# Mutating a nanobody against the TFIIH subunit TFB5

The target was general transcription and DNA repair factor IIH subunit TFB5, from Pezizomycotina: MPRAVKGVLVECDPSIKAIILKIDEDHHHAFIVEDLDEDHLVVKEAKLAELKERLEKILEKTQMMEKDDDSDPDQPG

The starting binder was a nanobody (VHH) of 115 residues: QLQLVESGGGLVQAGGSMRLSCAASRQVFFMEMGWHRQAPGKQRELVAKIWIERTDYADSVKGRFTISRDNTKNTVYLQMNSLKVEDTAVYYCAATFPSIGRSYWGQGTQVTVSS

Predicted structure:
Amino acid sequence: MPRAVKGVLVECDPSIKAIILKIDEDHHHAFIVEDLDEDHLVVKEAKLAELKERLEKILEKTQMMEKDDDSDPDQPG
Amino acid sequence: QLQLVESGGGLVQAGGSMRLSCAASRQVFFMEMGWHRQAPGKQRELVAKIWIERTDYADSVKGRFTISRDNTKNTVYLQMNSLKVEDTAVYYCAATFPSIGRSYWGQGTQVTVSS
Repeated sequence: MPRAVKGVLVECDPSIKAIILKIDEDHHHAFIVEDLDEDHLVVKEAKLAELKERLEKILEKTQMMEKDDDSDPDQPG
Repeated sequence: QLQLVESGGGLVQAGGSMRLSCAASRQVFFMEMGWHRQAPGKQRELVAKIWIERTDYADSVKGRFTISRDNTKNTVYLQMNSLKVEDTAVYYCAATFPSIGRSYWGQGTQVTVSS
């Protein structure tokens, strides 16, 4: 009998999910147990820490949170 | 179903500190988590948000508030220092899916800062 793989349910933005699936594909499907729906994945428990690190590095190279948005907060009436 | 529960609110004197907690019912590391607040008669406003390792703050709280996360407990915190009367509001925890415009919200916790 094959040994069951422990998974962790992960809820994430679809844009983040797409990056995670790309990471998984590039690493011979090392991370994902199951792709459930638009917002949910089951990630191998033993690989969760590595997946987080790889995702962080990719996002560090992109300017996801760096918007030069210097809008003043609207003053409530 | 993702559930968010805020705690830690209450009454505090101006100049004081308070720490809010937001407990999530499941893993939220891969979501944009944030704190919002709404004072009576005002629109709800973003206070702080955290996306993986990146944080962003409203100008009115920069240097006084710190958002953080405990990955082992699925919990997000808001440390509020140097509190002012104008920080009085109901504080809401939110989990956001920016690409589809969907958010989950907690019930809110009242923070009251007295002079």

The target site combined two helical stretches, one bearing Ile16 and Ile20 and the other running from Leu48 to Gln63, with a strand from Val8 to Glu11 and loops containing Cys12, Asp13 and Asp39. It offered both hydrophobic and charged side chains.

All structures and outcomes here were computed rather than measured. Each candidate was compared with the baseline, the best design up to that point. Residues are numbered sequentially along each chain, not by an antibody scheme, and CDR1 to CDR3 are the nanobody's binding loops.

## 1. W51E

The W51E candidate was predicted to bind less tightly than the baseline. The mutation replaced a large aromatic side chain in the binder's CDR2 with an acidic one. Neither design could be placed reliably on the target, so no contact could be blamed, and Trp51 was kept.

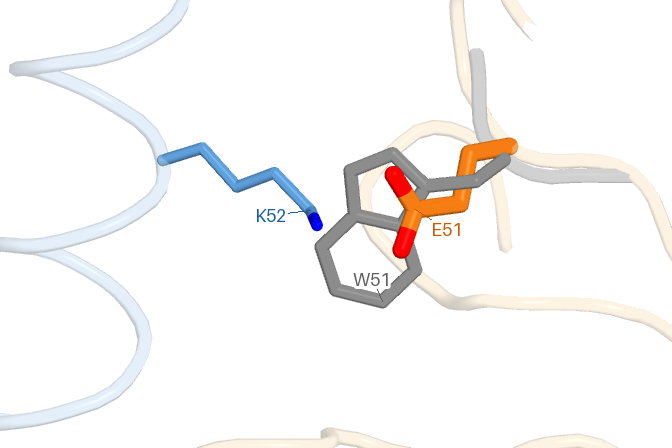
W51E beside target Lys52, with the old side chain in gray, the new one in orange and the target in blue. These views use one predicted model apiece and draw its polar contacts as dashes; the description keeps to bonds found in a majority of the models.

## 2. I52L

With I52L, the modelled association seemed to hold. Isoleucine and leucine are hydrophobic isomers, so this CDR2 change was chemically mild, although neither pose was certain enough to interpret. The baseline retained Ile52.

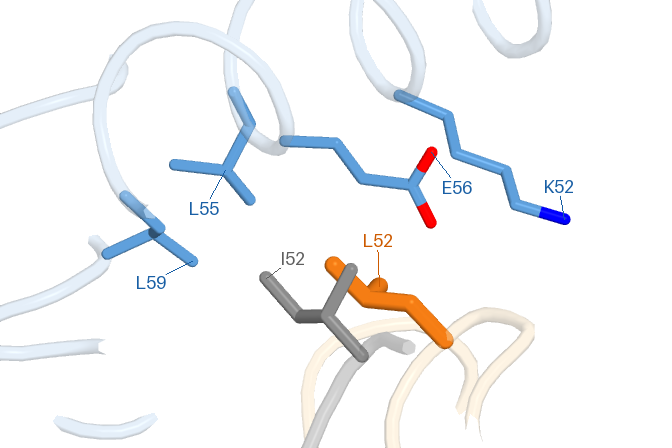
I52L with target Lys52, Leu55, Glu56 and Leu59.

## 3. P98G

As a result of P98G, predicted affinity fell. Proline restricts the backbone whereas glycine frees it, so CDR3 may have become more mobile. Without a dependable pose for either design, that remained conjecture. Pro98 stayed.

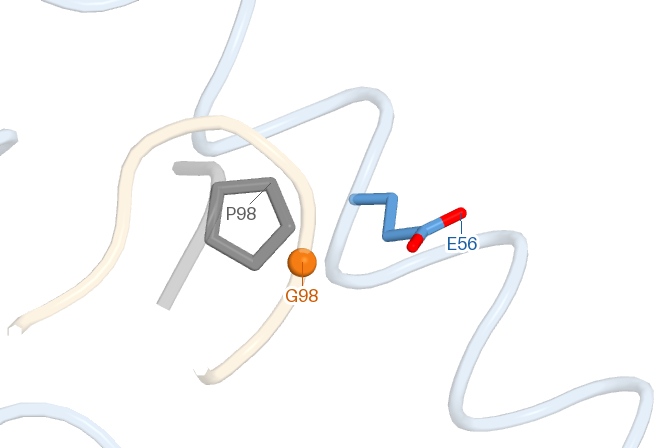
P98G with target Glu56.

## 4. Q27K

For mutation Q27K, the computed affinity went down. A neutral amide in CDR1 became a longer, positively charged side chain, but both complexes were too uncertain to show why this was unfavorable. The mutation was set aside.

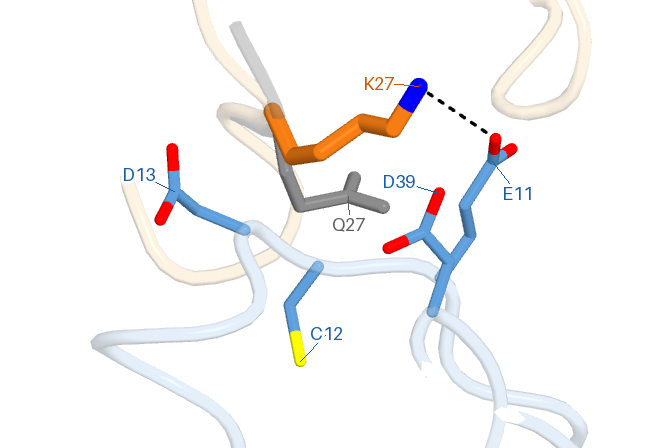
Q27K with target Glu11, Cys12, Asp13 and Asp39.

## 5. F29E

The F29E candidate was expected to bind more weakly than the baseline. Exchanging an aromatic ring for a carboxylate removed hydrophobic surface from CDR1, though neither model offered trustworthy contacts. The starting design remained the baseline.

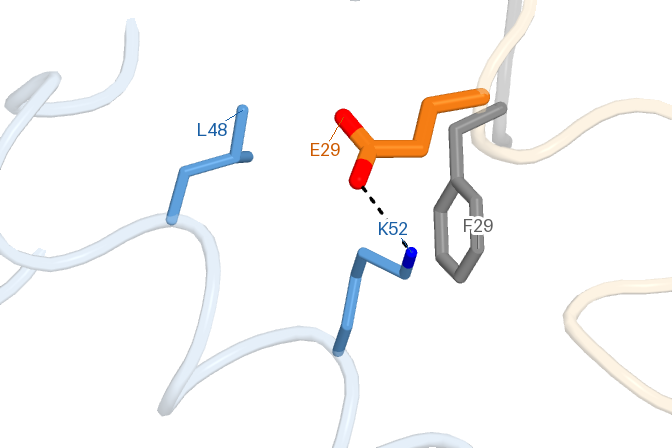
F29E with target Leu48 and Lys52.

## 6. R54G

With R54G, the predicted association deteriorated. CDR2 lost a positive charge and gained backbone freedom. The binder's placement was unresolved both before and after, leaving the cause open, and Arg54 was retained.

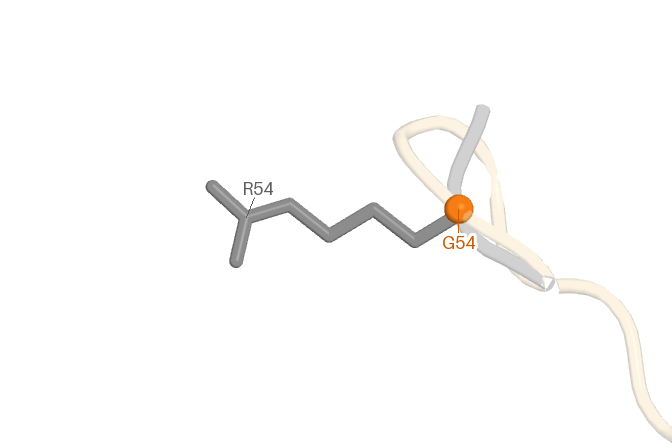
R54G, with no target residue near enough to be drawn.

## 7. E53A

E53A brought a large gain in predicted affinity. The binder now adopted a credible pose, with Ala53 in CDR2 resting against target Glu56 and Glu60. A glutamate in that position would have faced two like charges on successive turns of the helix, so the small, neutral alanine probably relieved repulsion, and perhaps crowding too. This candidate became the baseline.

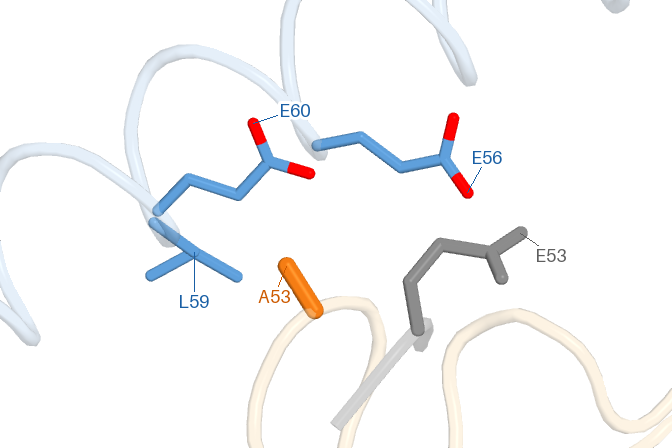
E53A with target Glu56, Leu59 and Glu60.

## 8. R54G with Ala53 present

For R54G on the new baseline, computed affinity was essentially flat. Binder Arg54 had lain against target Gln63 and formed a salt bridge with Glu66. Glycine made no lasting contact, and binder Ala53 also lost touch with target Glu56. These interactions apparently added little overall.

The same mutation had been unfavorable alongside Glu53, which illustrated how an effect can depend on the surrounding sequence. The baseline kept Arg54.

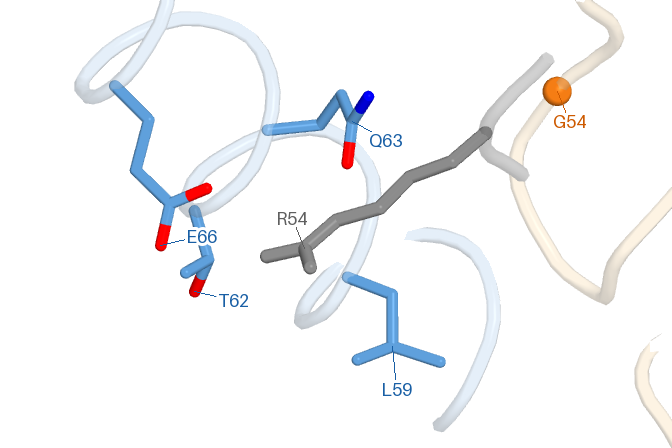
R54G with target Leu59, Thr62, Gln63 and Glu66.

## 9. R54K

The R54K candidate was predicted to bind about as well as the baseline. Lysine preserved the charge, but it only grazed target Gln63 and lacked arginine's salt bridge to Glu66. Together with the glycine result, this suggested that binder position 54 was tolerant once Ala53 was present. The baseline did not change.

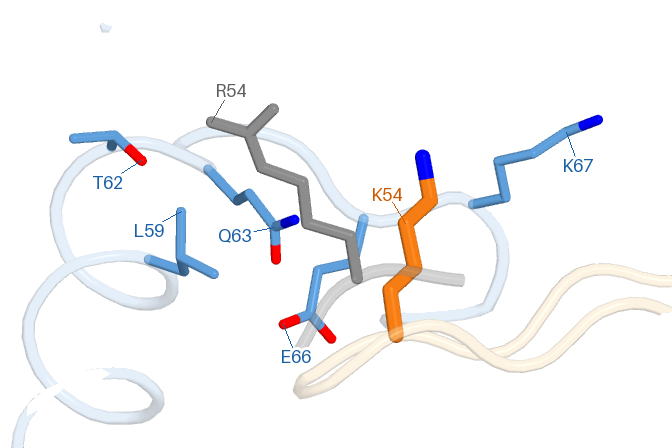
R54K with target Leu59, Thr62, Gln63, Glu66 and Lys67.

## 10. P98Y

With P98Y, the modelled association deteriorated sharply. Tyrosine sat against target Asp13 as proline had, but neighboring binder Ser99 lost a hydrogen bond to that aspartate. Farther away, binder Phe30 left target Leu51 and Lys52 and met Cys12, while binder Asn71 gained a hydrogen bond to target Glu56.

The new contacts evidently did not compensate. Since glycine had also been unfavorable here, proline may have served to hold CDR3 in shape. Pro98 was kept.

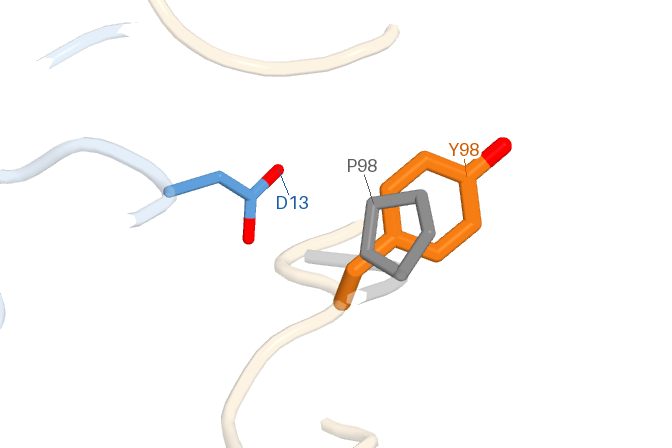
P98Y with target Asp13.

## 11. F29W

As a result of F29W, predicted affinity rose. This CDR1 residue packed against target Lys52 and Glu56 both before and after the mutation, so no new partner explained the gain. Lysine and glutamate have hydrocarbon segments beneath their charged tips, and the larger indole ring may have covered these more fully. Trp29 joined Ala53 in the baseline.

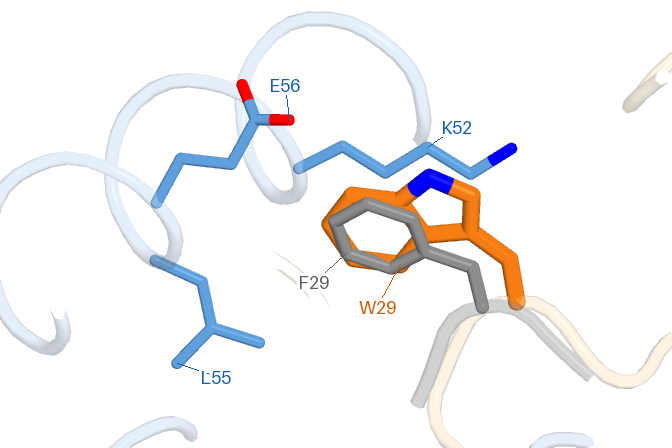
F29W with target Lys52, Leu55 and Glu56.

## 12. W51P

For mutation W51P, computed affinity dropped steeply. Binder Trp51 had rested on target Ile16, whereas the proline candidate could not be positioned with confidence. Proline removed the aromatic surface and may also have distorted the CDR2 backbone. The earlier glutamate result was likewise consistent with a need for hydrophobic bulk here, and Trp51 remained.

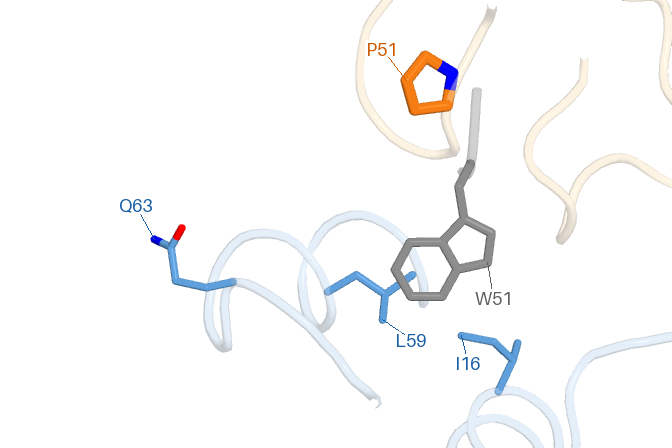
W51P with target Ile16, Leu59 and Gln63.

## 13. F30Y

The F30Y candidate was expected to bind far less tightly than the baseline. Phe30 in CDR1 had occupied a largely hydrophobic pocket formed by target Val10, Ile20, Leu48, Leu51, Lys52 and Leu55. With tyrosine, no reliable pose emerged.

Tyrosine adds only a hydroxyl, but burying that group requires room and a hydrogen-bonding partner to replace water. The pocket probably lacked one or both. Phe30 was retained.

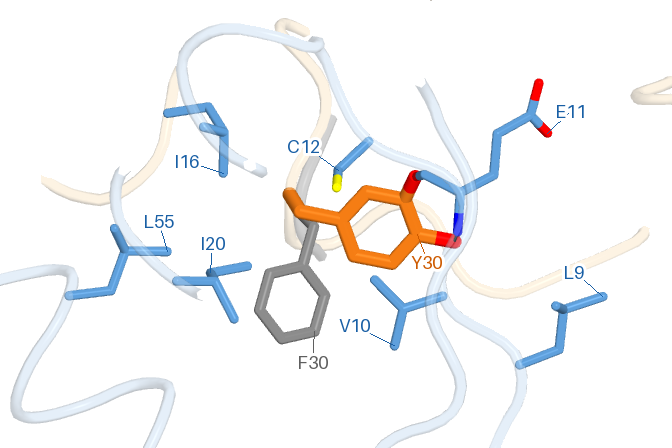
F30Y with target residues including Val10, Ile16, Ile20 and Leu55.

## 14. F97L

With F97L, the predicted association improved. Leu97 in CDR3 preserved phenylalanine's contacts with target Glu11, Cys12 and Asp13 and also reached Asp39. Elsewhere, binder Arg26 and Gln27 settled against target Leu9 and Val8, respectively, and the binder's framework residue Asn71 gained a backbone hydrogen bond with target Lys52.

The smaller side chain may have let the nanobody seat more closely along the target strand. Leu97 was carried forward with Trp29 and Ala53.

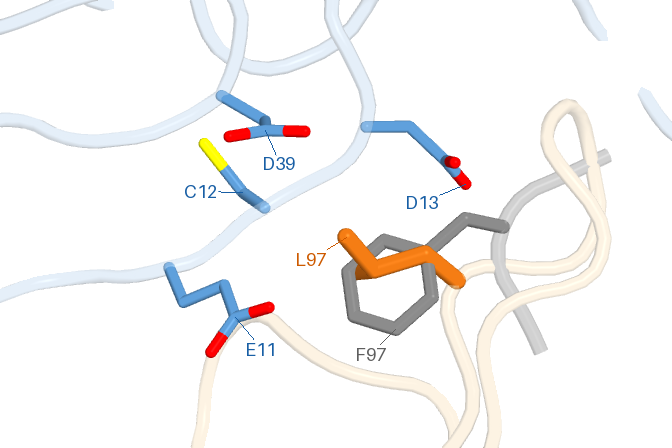
F97L with target Glu11, Cys12, Asp13 and Asp39.

## 15. R102K

R102K brought neither a clear gain nor a clear loss in predicted affinity. Arg102 in CDR3 had formed salt bridges with target Glu11 and Asp39, and lysine maintained both. Positive charge therefore seemed more important than the shape of the group carrying it. The baseline kept arginine.

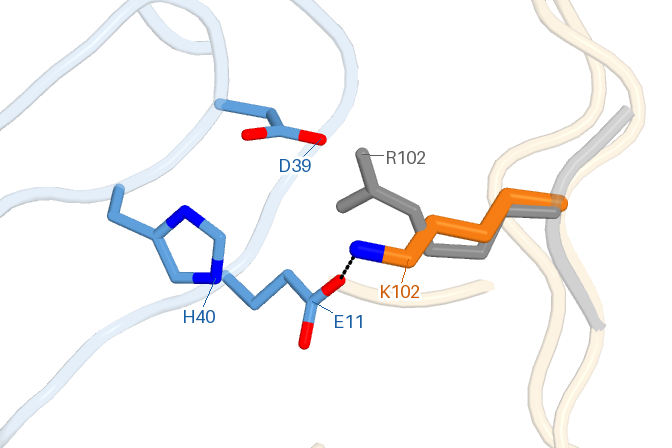
R102K with target Glu11, Asp39 and His40.

## 16. R102Y

For mutation R102Y, computed affinity went far down. A neutral tyrosine could not reproduce the salt bridges to target Glu11 and Asp39, and the binder's placement became uncertain. Read beside the lysine result, this pointed to a need for a cation facing the acidic patch. Arg102 stayed.

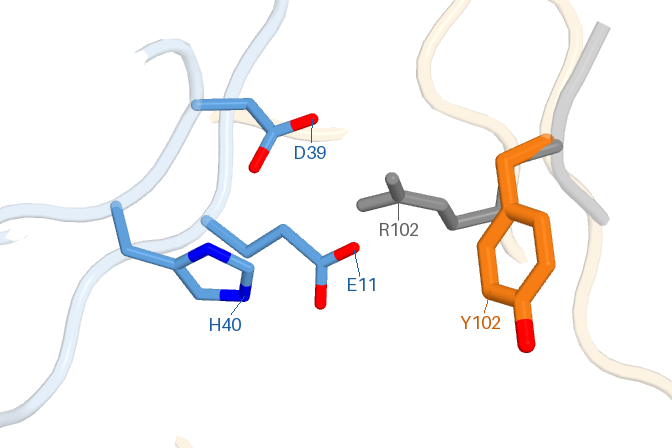
R102Y with target Glu11, Asp39 and His40.

## 17. R26K

The R26K candidate was predicted to bind much more weakly than the baseline. Arg26 in CDR1 had lain along target Leu9 and Glu11, forming a salt bridge with the latter, whereas lysine merely brushed Leu9. New contacts from binder Phe30 to target Cys12, and from binder Trp51 and Pro98 to target Asp13, did not offset the loss.

Charge alone was insufficient here, unlike at position 102. Arginine's longer reach and flat guanidinium group probably mattered, and Arg26 was kept.

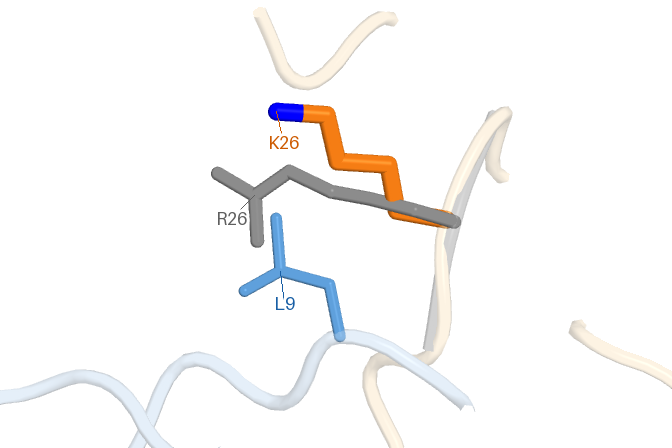
R26K with target Leu9.

## 18. M31Y

With M31Y, the modelled association weakened. Tyr31 in CDR1 retained methionine's packing against target Glu11 and added a hydrogen bond to it. However, binder Arg26 lost its salt bridge to that same glutamate, binder Gln27 parted from target Val8, and binder Phe30 exchanged target Leu51 for Cys12.

The bulky ring appeared to gain its hydrogen bond at the expense of its neighbors' interactions. Met31 was retained.

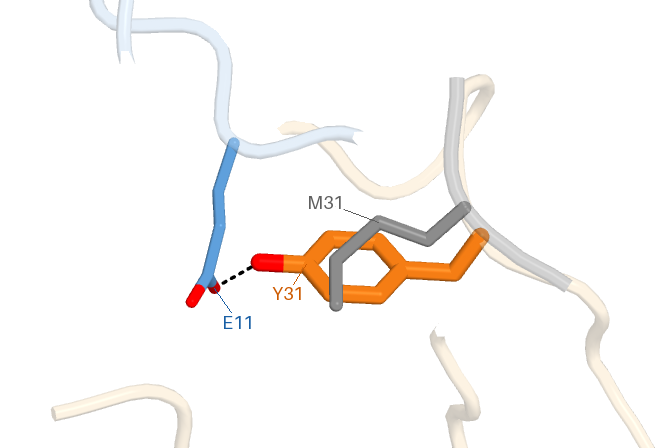
M31Y with target Glu11.

## The resulting design

The best design overall carried F29W, E53A and F97L: QLQLVESGGGLVQAGGSMRLSCAASRQVWFMEMGWHRQAPGKQRELVAKIWIARTDYADSVKGRFTISRDNTKNTVYLQMNSLKVEDTAVYYCAATLPSIGRSYWGQGTQVTVSS

It was predicted to bind far better than the starting design, although confidence in its modelled interface was only moderate.

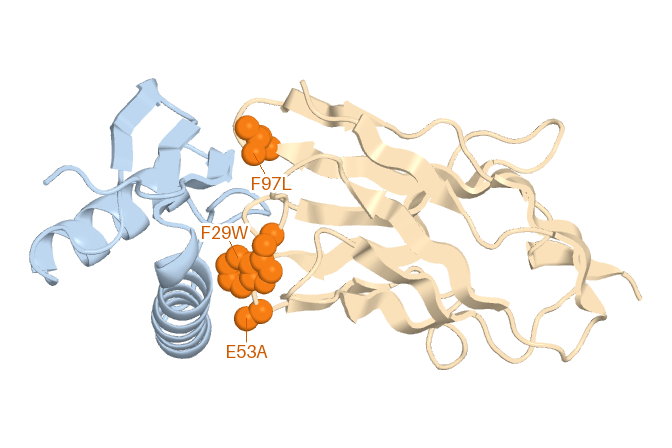
The whole final complex, with the target in pale blue, the binder in pale orange and the side chains changed by F29W, E53A and F97L as orange spheres.

## What this target wants from a binder

On the target's helices, the predictions favored closely fitted hydrophobic side chains. Binder Phe30 filled the pocket around target Val10, Ile20 and Leu55, binder Trp51 covered target Ile16, and binder Trp29 lay across target Lys52 and Glu56. Binder Ile52 met target Ile16, Leu55, Glu56 and Leu59, and leucine had been an acceptable substitute in the starting design. At binder position 53, near target Glu56 and Glu60, small, neutral alanine was strongly preferred to glutamate, and with it in place position 54 tolerated change.

At the acidic patch of target Glu11, Asp13 and Asp39, the predictions favored positive charge from the binder: arginine at position 26, and either arginine or lysine at 102. In CDR3 they preferred leucine to phenylalanine at 97 and proline at 98, while binder Ser99 and Tyr104 supplied hydrogen bonds to target Asp13 and Glu11, respectively.

The binder changes to avoid, according to the models, were glutamate at 29, 51 or 53, lysine at 26 or 27, proline at 51, glycine at 98, and tyrosine at 30, 31, 98 or 102. An added contact was no assurance of better predicted binding, particularly when it came with a disturbance of the hydrophobic pocket or the salt bridges to target Glu11.